Mutating a nanobody against an alphaproteobacterial SCP2 domain

The starting design was a 125-residue nanobody seated against helices and a neighbouring strand of an SCP2 domain-containing protein from Alphaproteobacteria.

Target: MTLQELADRITTNLQNKDVAEGLIDLHLTDMGHVHVDLTKKTAKAADAGLQGPNSYVEISSDNLKKIRDGQLHPAMALMTRKIKVRGDLELVGQVAKLMKS

Starting nanobody: QVQLVESGGGSVQAGGSLRLSCAASGQTFGNYVFGWFRQAPGKEREGVAALINPLGLEYYADSVKGRFTVSLDNAKNTVYLQMNSLKPEDTALYYCAADEFIRDPGDPRPEKVYWGQGTQVTVSA

Modelled complex:
Amino acid sequence: MTLQELADRITTNLQNKDVAEGLIDLHLTDMGHVHVDLTKKTAKAADAGLQGPNSYVEISSDNLKKIRDGQLHPAMALMTRKIKVRGDLELVGQVAKLMKS
Amino acid sequence: QVQLVESGGGSVQAGGSLRLSCAASGQTFGNYVFGWFRQAPGKEREGVAALINPLGLEYYADSVKGRFTVSLDNAKNTVYLQMNSLKPEDTALYYCAADEFIRDPGDPRPEKVYWGQGTQVTVSA
């Protein structure tokens, strides 16, 4: 899956959802960034991180796939440093919940 | 700096219960993931349970689901692991761990996982 395909899936999953407003910088360490704008309900691939995001998430594409597939639980990913989250954790949690199933 | 001290380990017969405690000092609980890990002789350390504070999201390994419960007492800065219906396979050295979330996305500070020294749990057949 390309970075833009991931961004497009996030954009699709945000439609018609009631989420908090904010900006998330999703950094796939092996691919680049996805700028998630929850206010506009869009996500876009980018080479550089956001300036002033509300939340920053750092994860490899492989570990993100494992979380999506249920092979790696987010709490264990955090404890084993396979994912890094800074800023508003509740904002990230809302997006993660919407990406489930 | 966060310091973690486990207690509550001991010996019990199969089917028994124990409650492990992990007292944290240095900061009040806020943005932490707390985890319980265990290591039996000759085996790799494995994650047993975890709790994402403040989200309240809980994780349990398949081998302990329905028997173990993780919880947090913010007033005491203490994380618990309630272990029920214990089996000989649960015999291990149990470790508490904590990982602090940094609230500012731009903060350059490195993240650090803090580990306790461990508490022994021994379950007799």

The nanobody's Val33, Phe37, Ile52, Leu55, Tyr59 and Phe101 covered a hydrophobic patch formed by target Ala75, Met76, Leu78, Met79 and Leu89. CDR3 also ran along target Arg81, Lys84, Arg86 and Gly87, making backbone hydrogen bonds.

All structures and effects here are a model's predictions, unverified by experiment. Numbering is sequential along each chain, with no antibody scheme. Mutated residues are always the nanobody's, and their contact partners the target's. Each mutant was compared with the working design, the best so far.

1. The mutations were Glu58 to His, Asp107 to Tyr, Pro110 to Gln and Val113 to Met. Asp107 had a backbone hydrogen bond to Arg86, while the others only grazed the target. Predicted binding was reduced. Tyr107 kept that bond and Met113 packed against Met79, but nanobody Ile102 and Arg109 lost their contacts with target Arg86, suggesting that CDR3 had shifted.

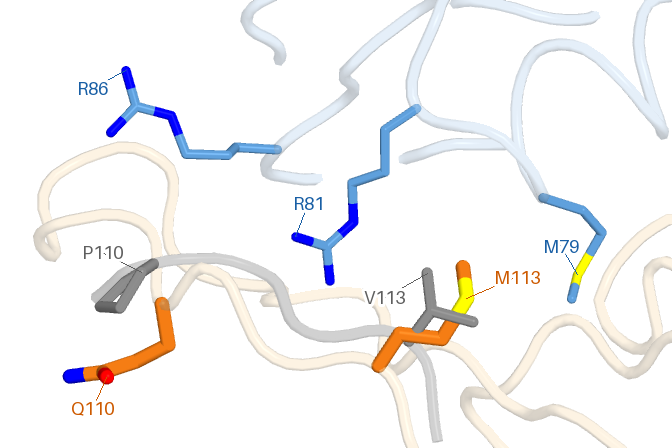
Val113 to Met and Pro110 to Gln near target Met79, Arg81 and Arg86, with old side chains gray, new ones orange and target residues blue. Each close-up shows one of several predicted models, with close polar atoms joined by dashes; a bond that most other predictions lack is treated as absent in the text.

2. Phe34 to Pro changed a residue that brushed Met79, and Glu111 to Trp one that lay against Arg81 and Lys84. The pair was predicted to be tolerated, but was not kept. Trp111 reached Tyr56, Lys84 and Arg86 and bonded to the Val85 backbone, perhaps just offsetting its lost hold on Arg81.

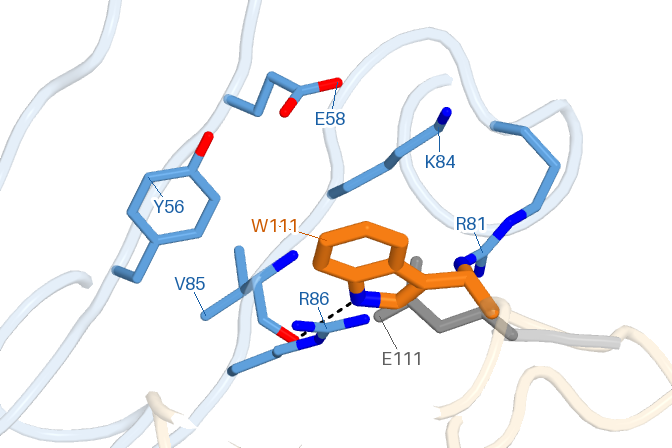
Glu111 to Trp among target Tyr56, Arg81, Lys84, Val85 and Arg86.

3. Leu55 to Met came with Tyr59 to Leu. The leucine had rested on Leu89 and Glu90, the tyrosine on His73 and Met76. This was predicted to be severely damaging, and no reliable pose emerged. Losing a branched side chain and a flat ring together may have spoiled CDR2's fit.

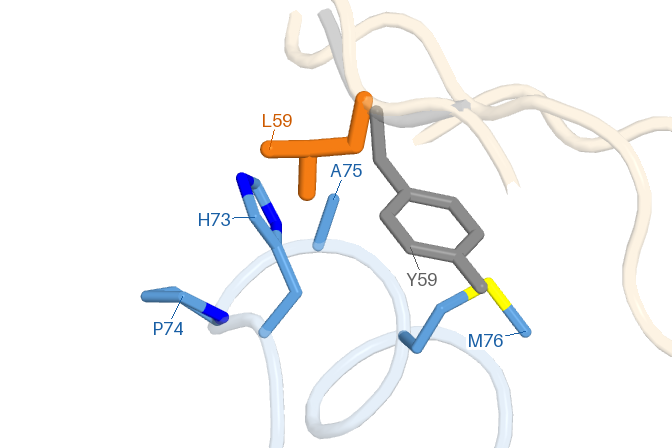
Tyr59 to Leu, overlaid on the earlier pose, near target His73 and Met76.

4. Leu55 to Gly and Glu111 to Asp shortened the residues facing Leu89 and Glu90, and Arg81 and Lys84, respectively. The mutations were predicted to weaken binding. Asp111 formed a salt bridge with Arg86, but Gly55 made no lasting contact, and the lost hydrophobic packing probably outweighed the new charge pair.

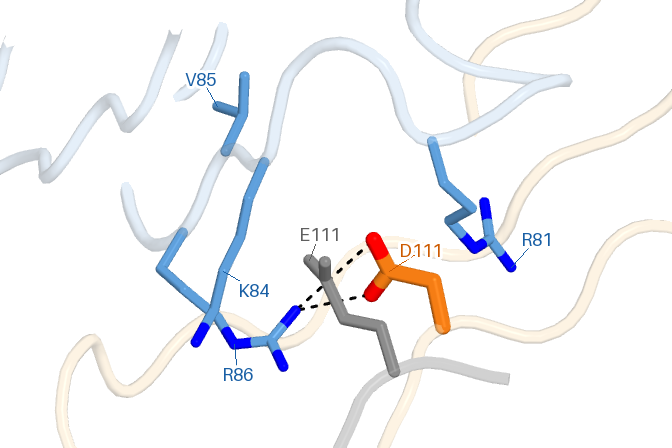
Glu111 to Asp beside target Arg81, Lys84 and Arg86.

5. This mutant combined Ile52 to Leu, Arg103 to Gly, Glu111 to Leu and Lys112 to Pro. Ile52 had contacted Ala75, and Glu111 Arg81 and Lys84; the others were peripheral. The set was predicted to be harmful. Leu52 met Leu78 and Leu89, and Leu111 met Arg86. The backbone bond to target Gly87 moved from nanobody Ile102 to Gly103, so the glycine and proline may have reshaped CDR3.

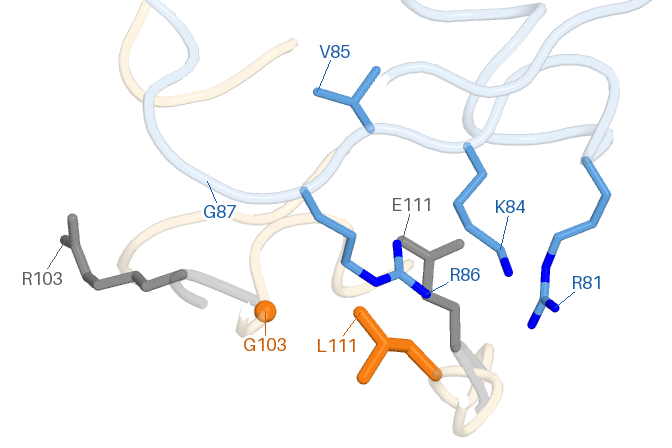
Glu111 to Leu and Arg103 to Gly near target Arg81, Arg86 and Gly87.

6. Asp99 to Leu altered a contact with Met79, and Arg103 to Ser a faint one with Gly87. Predicted binding was unchanged, so the working design stayed. Leu99 added Leu78 while nanobody Val33 lost it, apparently an even trade.

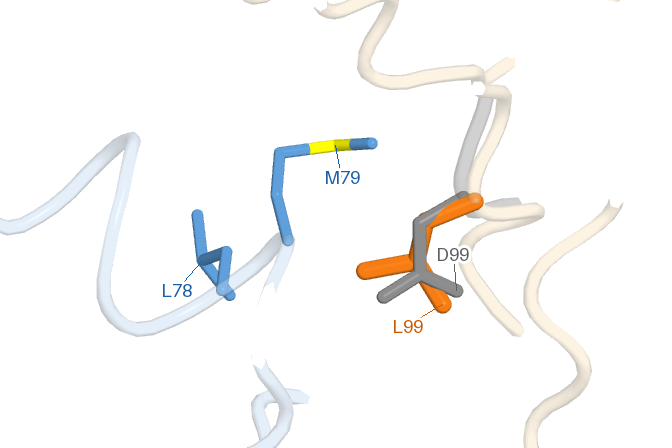
Asp99 to Leu beside target Leu78 and Met79.

7. Next came Tyr59 to Phe, Ala97 to Leu and Asp107 to Ser. Tyr59 had covered His73 and Met76, Ala97 had skimmed Met79, and Asp107 had a backbone bond to Arg86. These mutations were predicted to be harmless, though none was retained. All those contacts survived, suggesting that neither the tyrosine hydroxyl nor the aspartate charge was essential.

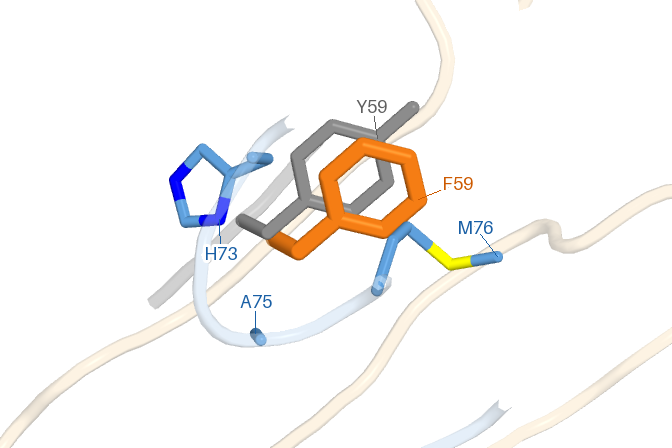
Tyr59 to Phe with target His73, Ala75 and Met76.

8. Val33 to Ile, Phe34 to Trp, Ile52 to Ser and Ala97 to Ser were made together. Val33 had sat on Leu78 and Met79 and Ile52 on Ala75, with the others just reaching Met79. Binding was predicted to weaken. Ile33 kept only Leu78, and Trp34 and Ser52 disengaged, probably leaving the hydrophobic patch less well covered.

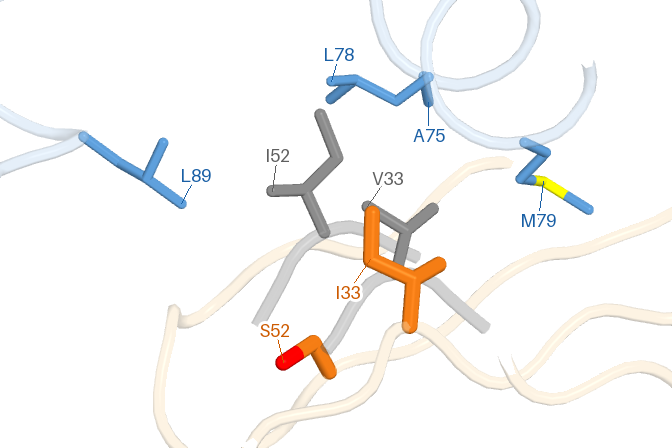
Val33 to Ile and Ile52 to Ser near target Ala75, Leu78 and Met79.

9. The mutations were Ala50 to Gly, Leu55 to Ile, Asp107 to Lys and Glu111 to Thr. Ala50 had grazed Ala75 and Met76, and the others' partners included Leu89, Arg86 and Arg81, respectively. Predicted binding was sharply reduced, with no dependable pose to inspect. Removing two acids and adding lysine beside a basic surface may have hurt, as may the altered branching at nanobody position 55.

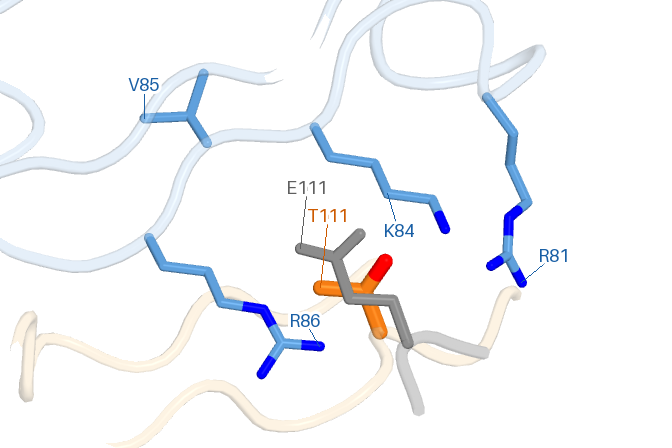
Glu111 to Thr, overlaid on the earlier pose, near target Arg81, Lys84 and Arg86.

10. This mutant carried Pro54 to Thr, Ile102 to Pro, Arg103 to Ala and Glu111 to Leu. Ile102 had engaged Arg86 and Gly87, and Glu111 Arg81 and Lys84; the others made little contact. The combination was predicted to be advantageous and became the working design. Pro102 preserved the Gly87 backbone bond, while Leu111 lay against Arg81, Lys84 and Arg86, whose long carbon stems can accept hydrophobic packing. Leu111 had also appeared in mutant 5, so context, perhaps a loop stiffened by Pro102, seemed to matter.

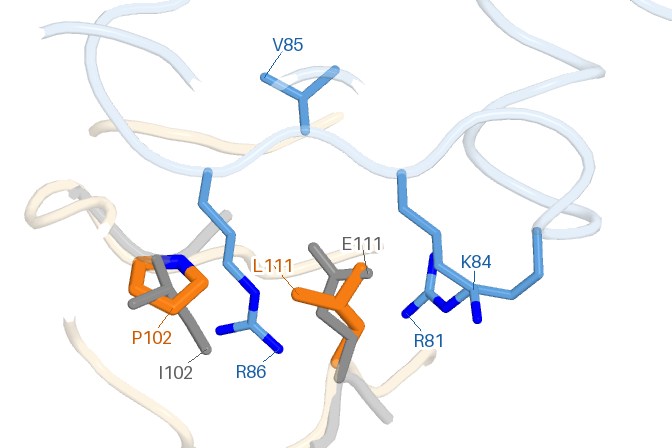
Glu111 to Leu and Ile102 to Pro with target Arg81, Lys84 and Arg86.

11. Asn53 to Glu, Asp99 to Val and Val113 to Gln followed. Asn53 had no steady partner, Asp99 now formed a salt bridge with Arg81, and Val113 brushed Met79 and Arg81. Predicted binding improved, and all three were carried forward. Val99 packed against Met79, while Gln113 bonded to the Met79 backbone and leaned on Arg81, which together plausibly more than repaid the lost salt bridge.

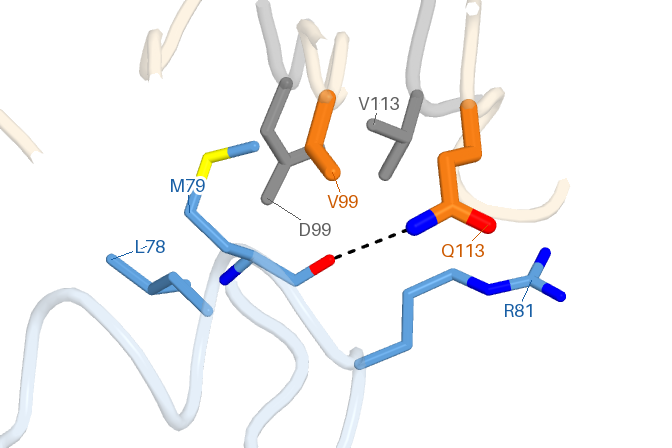
Asp99 to Val and Val113 to Gln near target Leu78, Met79 and Arg81.

12. Tyr59 to Trp, Val99 to Pro, Phe101 to Ile and Asp104 to Gly came together. Tyr59 had touched His73 and Met76, Val99 Met79, and Phe101 Val85 and Leu89; Asp104 was marginal. The set was predicted to be tolerated, leaving the working design in place. Trp59 kept both partners, Pro99 added Leu78 and Ile101 lost Leu89, so gains and losses may have cancelled.

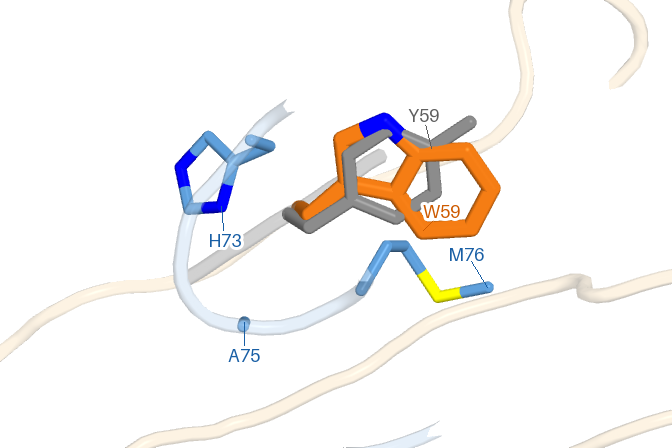
Tyr59 to Trp with target His73, Ala75 and Met76.

13. Phe29 to Leu changed a residue outside the interface, and Phe101 to Leu one resting on Val85 and Leu89. The pair was predicted to be helpful and was kept. Leu101 touched the target only lightly, so its own contacts did not explain the gain. Nanobody Asp107 and Arg109 regained backbone bonds to target Arg86, hinting that CDR3 had resettled, although other hydrogen bonds disappeared.

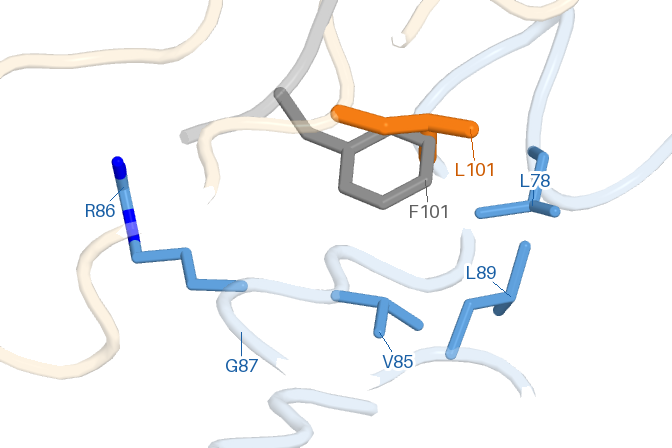
Phe101 to Leu among target Leu78, Val85 and Leu89.

14. The mutations were Thr28 to Asn, Asn31 to Arg, Ile52 to Leu and Gly106 to Ser. Only Ile52 had steady partners, Ala75 and Leu78. The set was predicted to strengthen binding and entered the working design. Arg31 bonded to the Gly87 backbone and lay along Leu89, whereas Leu52 merely grazed Leu78. Arginine's reach offered a plausible explanation, though it was never tested alone.

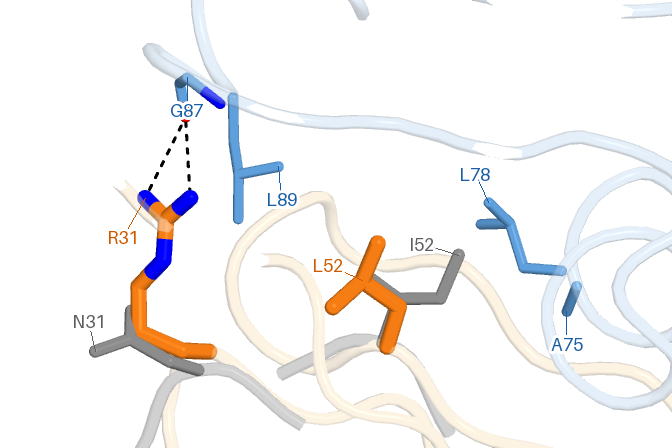
Ile52 to Leu and Asn31 to Arg near target Ala75, Leu78, Gly87 and Leu89.

15. Leu52 to Phe, Leu55 to Asn and Pro105 to Gln were combined. Leu52 had skimmed Leu78, Leu55 had covered Leu89 and Gly93, and Pro105 had met Pro53, Asn54, Ser55 and Gly87. The result was predicted to be very harmful, and the nanobody could not be placed confidently. Putting polar amides at two packing positions was a possible cause.

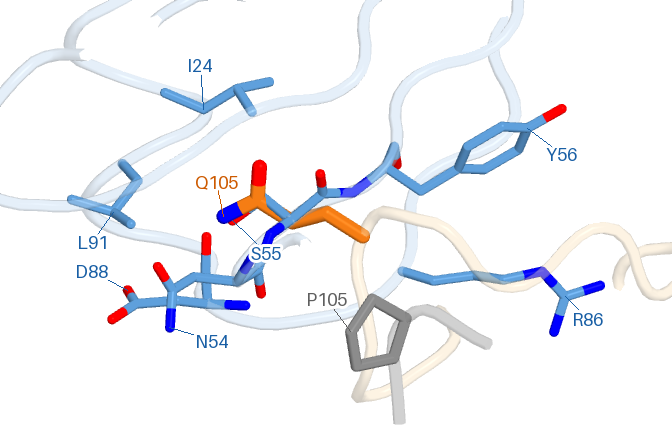
Pro105 to Gln, overlaid on the earlier pose, near target Asn54, Ser55 and Arg86.

16. This mutant had Gly30 to Phe, Tyr59 to Ile, Arg109 to Lys and Leu111 to Pro. Gly30 had brushed Leu89 and Tyr59 had covered His73 and Met76, while Arg109 and Leu111 had backbone bonds to Arg86 and Arg81, respectively. Predicted binding was greatly reduced, without a trustworthy pose. Likely suspects were the lost aromatic ring and the proline, which restricts the backbone and lacks an amide hydrogen.

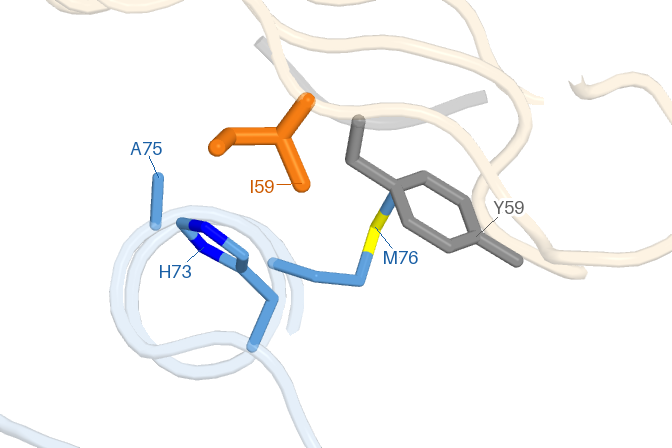
Tyr59 to Ile with target His73, Ala75 and Met76.

17. Val99 to Met accompanied Asp104 to Trp and Pro105 to Leu. Val99 had contacted Met79 and Arg81, Asp104 had grazed Arg86 and Gly87, and Pro105 had nestled against Pro53, Asn54, Ser55 and Gly87. The mutations were predicted to be damaging. Met99 kept its partners, but Leu105 held only Pro53 and Tyr56, and nanobody Arg109 lost its bond to target Arg86. The bulkier residues may have distorted the loop.

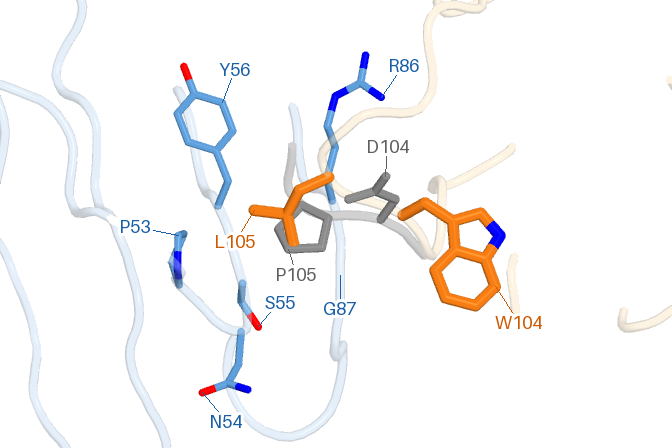
Pro105 to Leu and Asp104 to Trp near target Pro53, Tyr56, Arg86 and Gly87.

The best design was mutant 14, which also carried the mutations of mutants 10, 11 and 13. Its predicted binding was greatly improved over the start, with a confidently modelled interface.

Final nanobody: QVQLVESGGGSVQAGGSLRLSCAASGQNLGRYVFGWFRQAPGKEREGVAALLETLGLEYYADSVKGRFTVSLDNAKNTVYLQMNSLKPEDTALYYCAAVELPADPSDPRPLKQYWGQGTQVTVSA

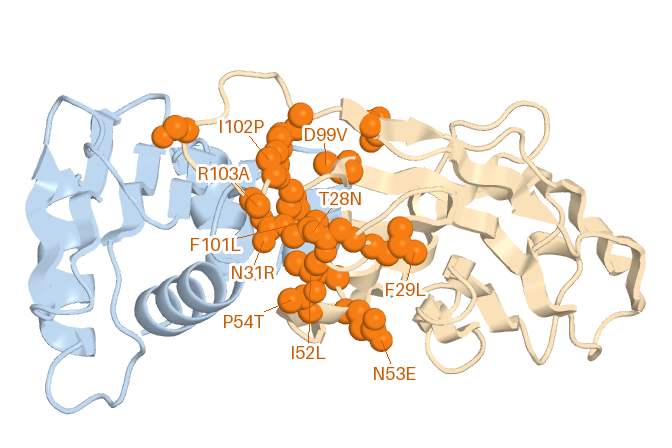
The final complex, with the target pale blue, the nanobody pale orange and side chains that differ from the start as orange spheres.

Because mutations always came in groups, preferences at single positions remain inferences. Over the target's hydrophobic patch, the predictions favored nonpolar cover from nanobody Val33, Phe37, Leu55, Val99 and Leu101, plus an aromatic ring at position 59 against target His73 and Met76. Along the basic stretch, they favored a CDR3 that kept its backbone bonds to target Arg81, Arg86 and Gly87, with prolines at nanobody positions 102 and 105 and leucine at 111. Packing there appeared more useful than salt bridges. Long polar side chains, nanobody Arg31 and Gln113, suited the backbone of target Gly87 and Met79.

The predictions disfavored every mutant that replaced the nanobody's Leu55 or Pro105, put an aliphatic residue at its position 59, or placed Asp, Thr or Pro at its position 111.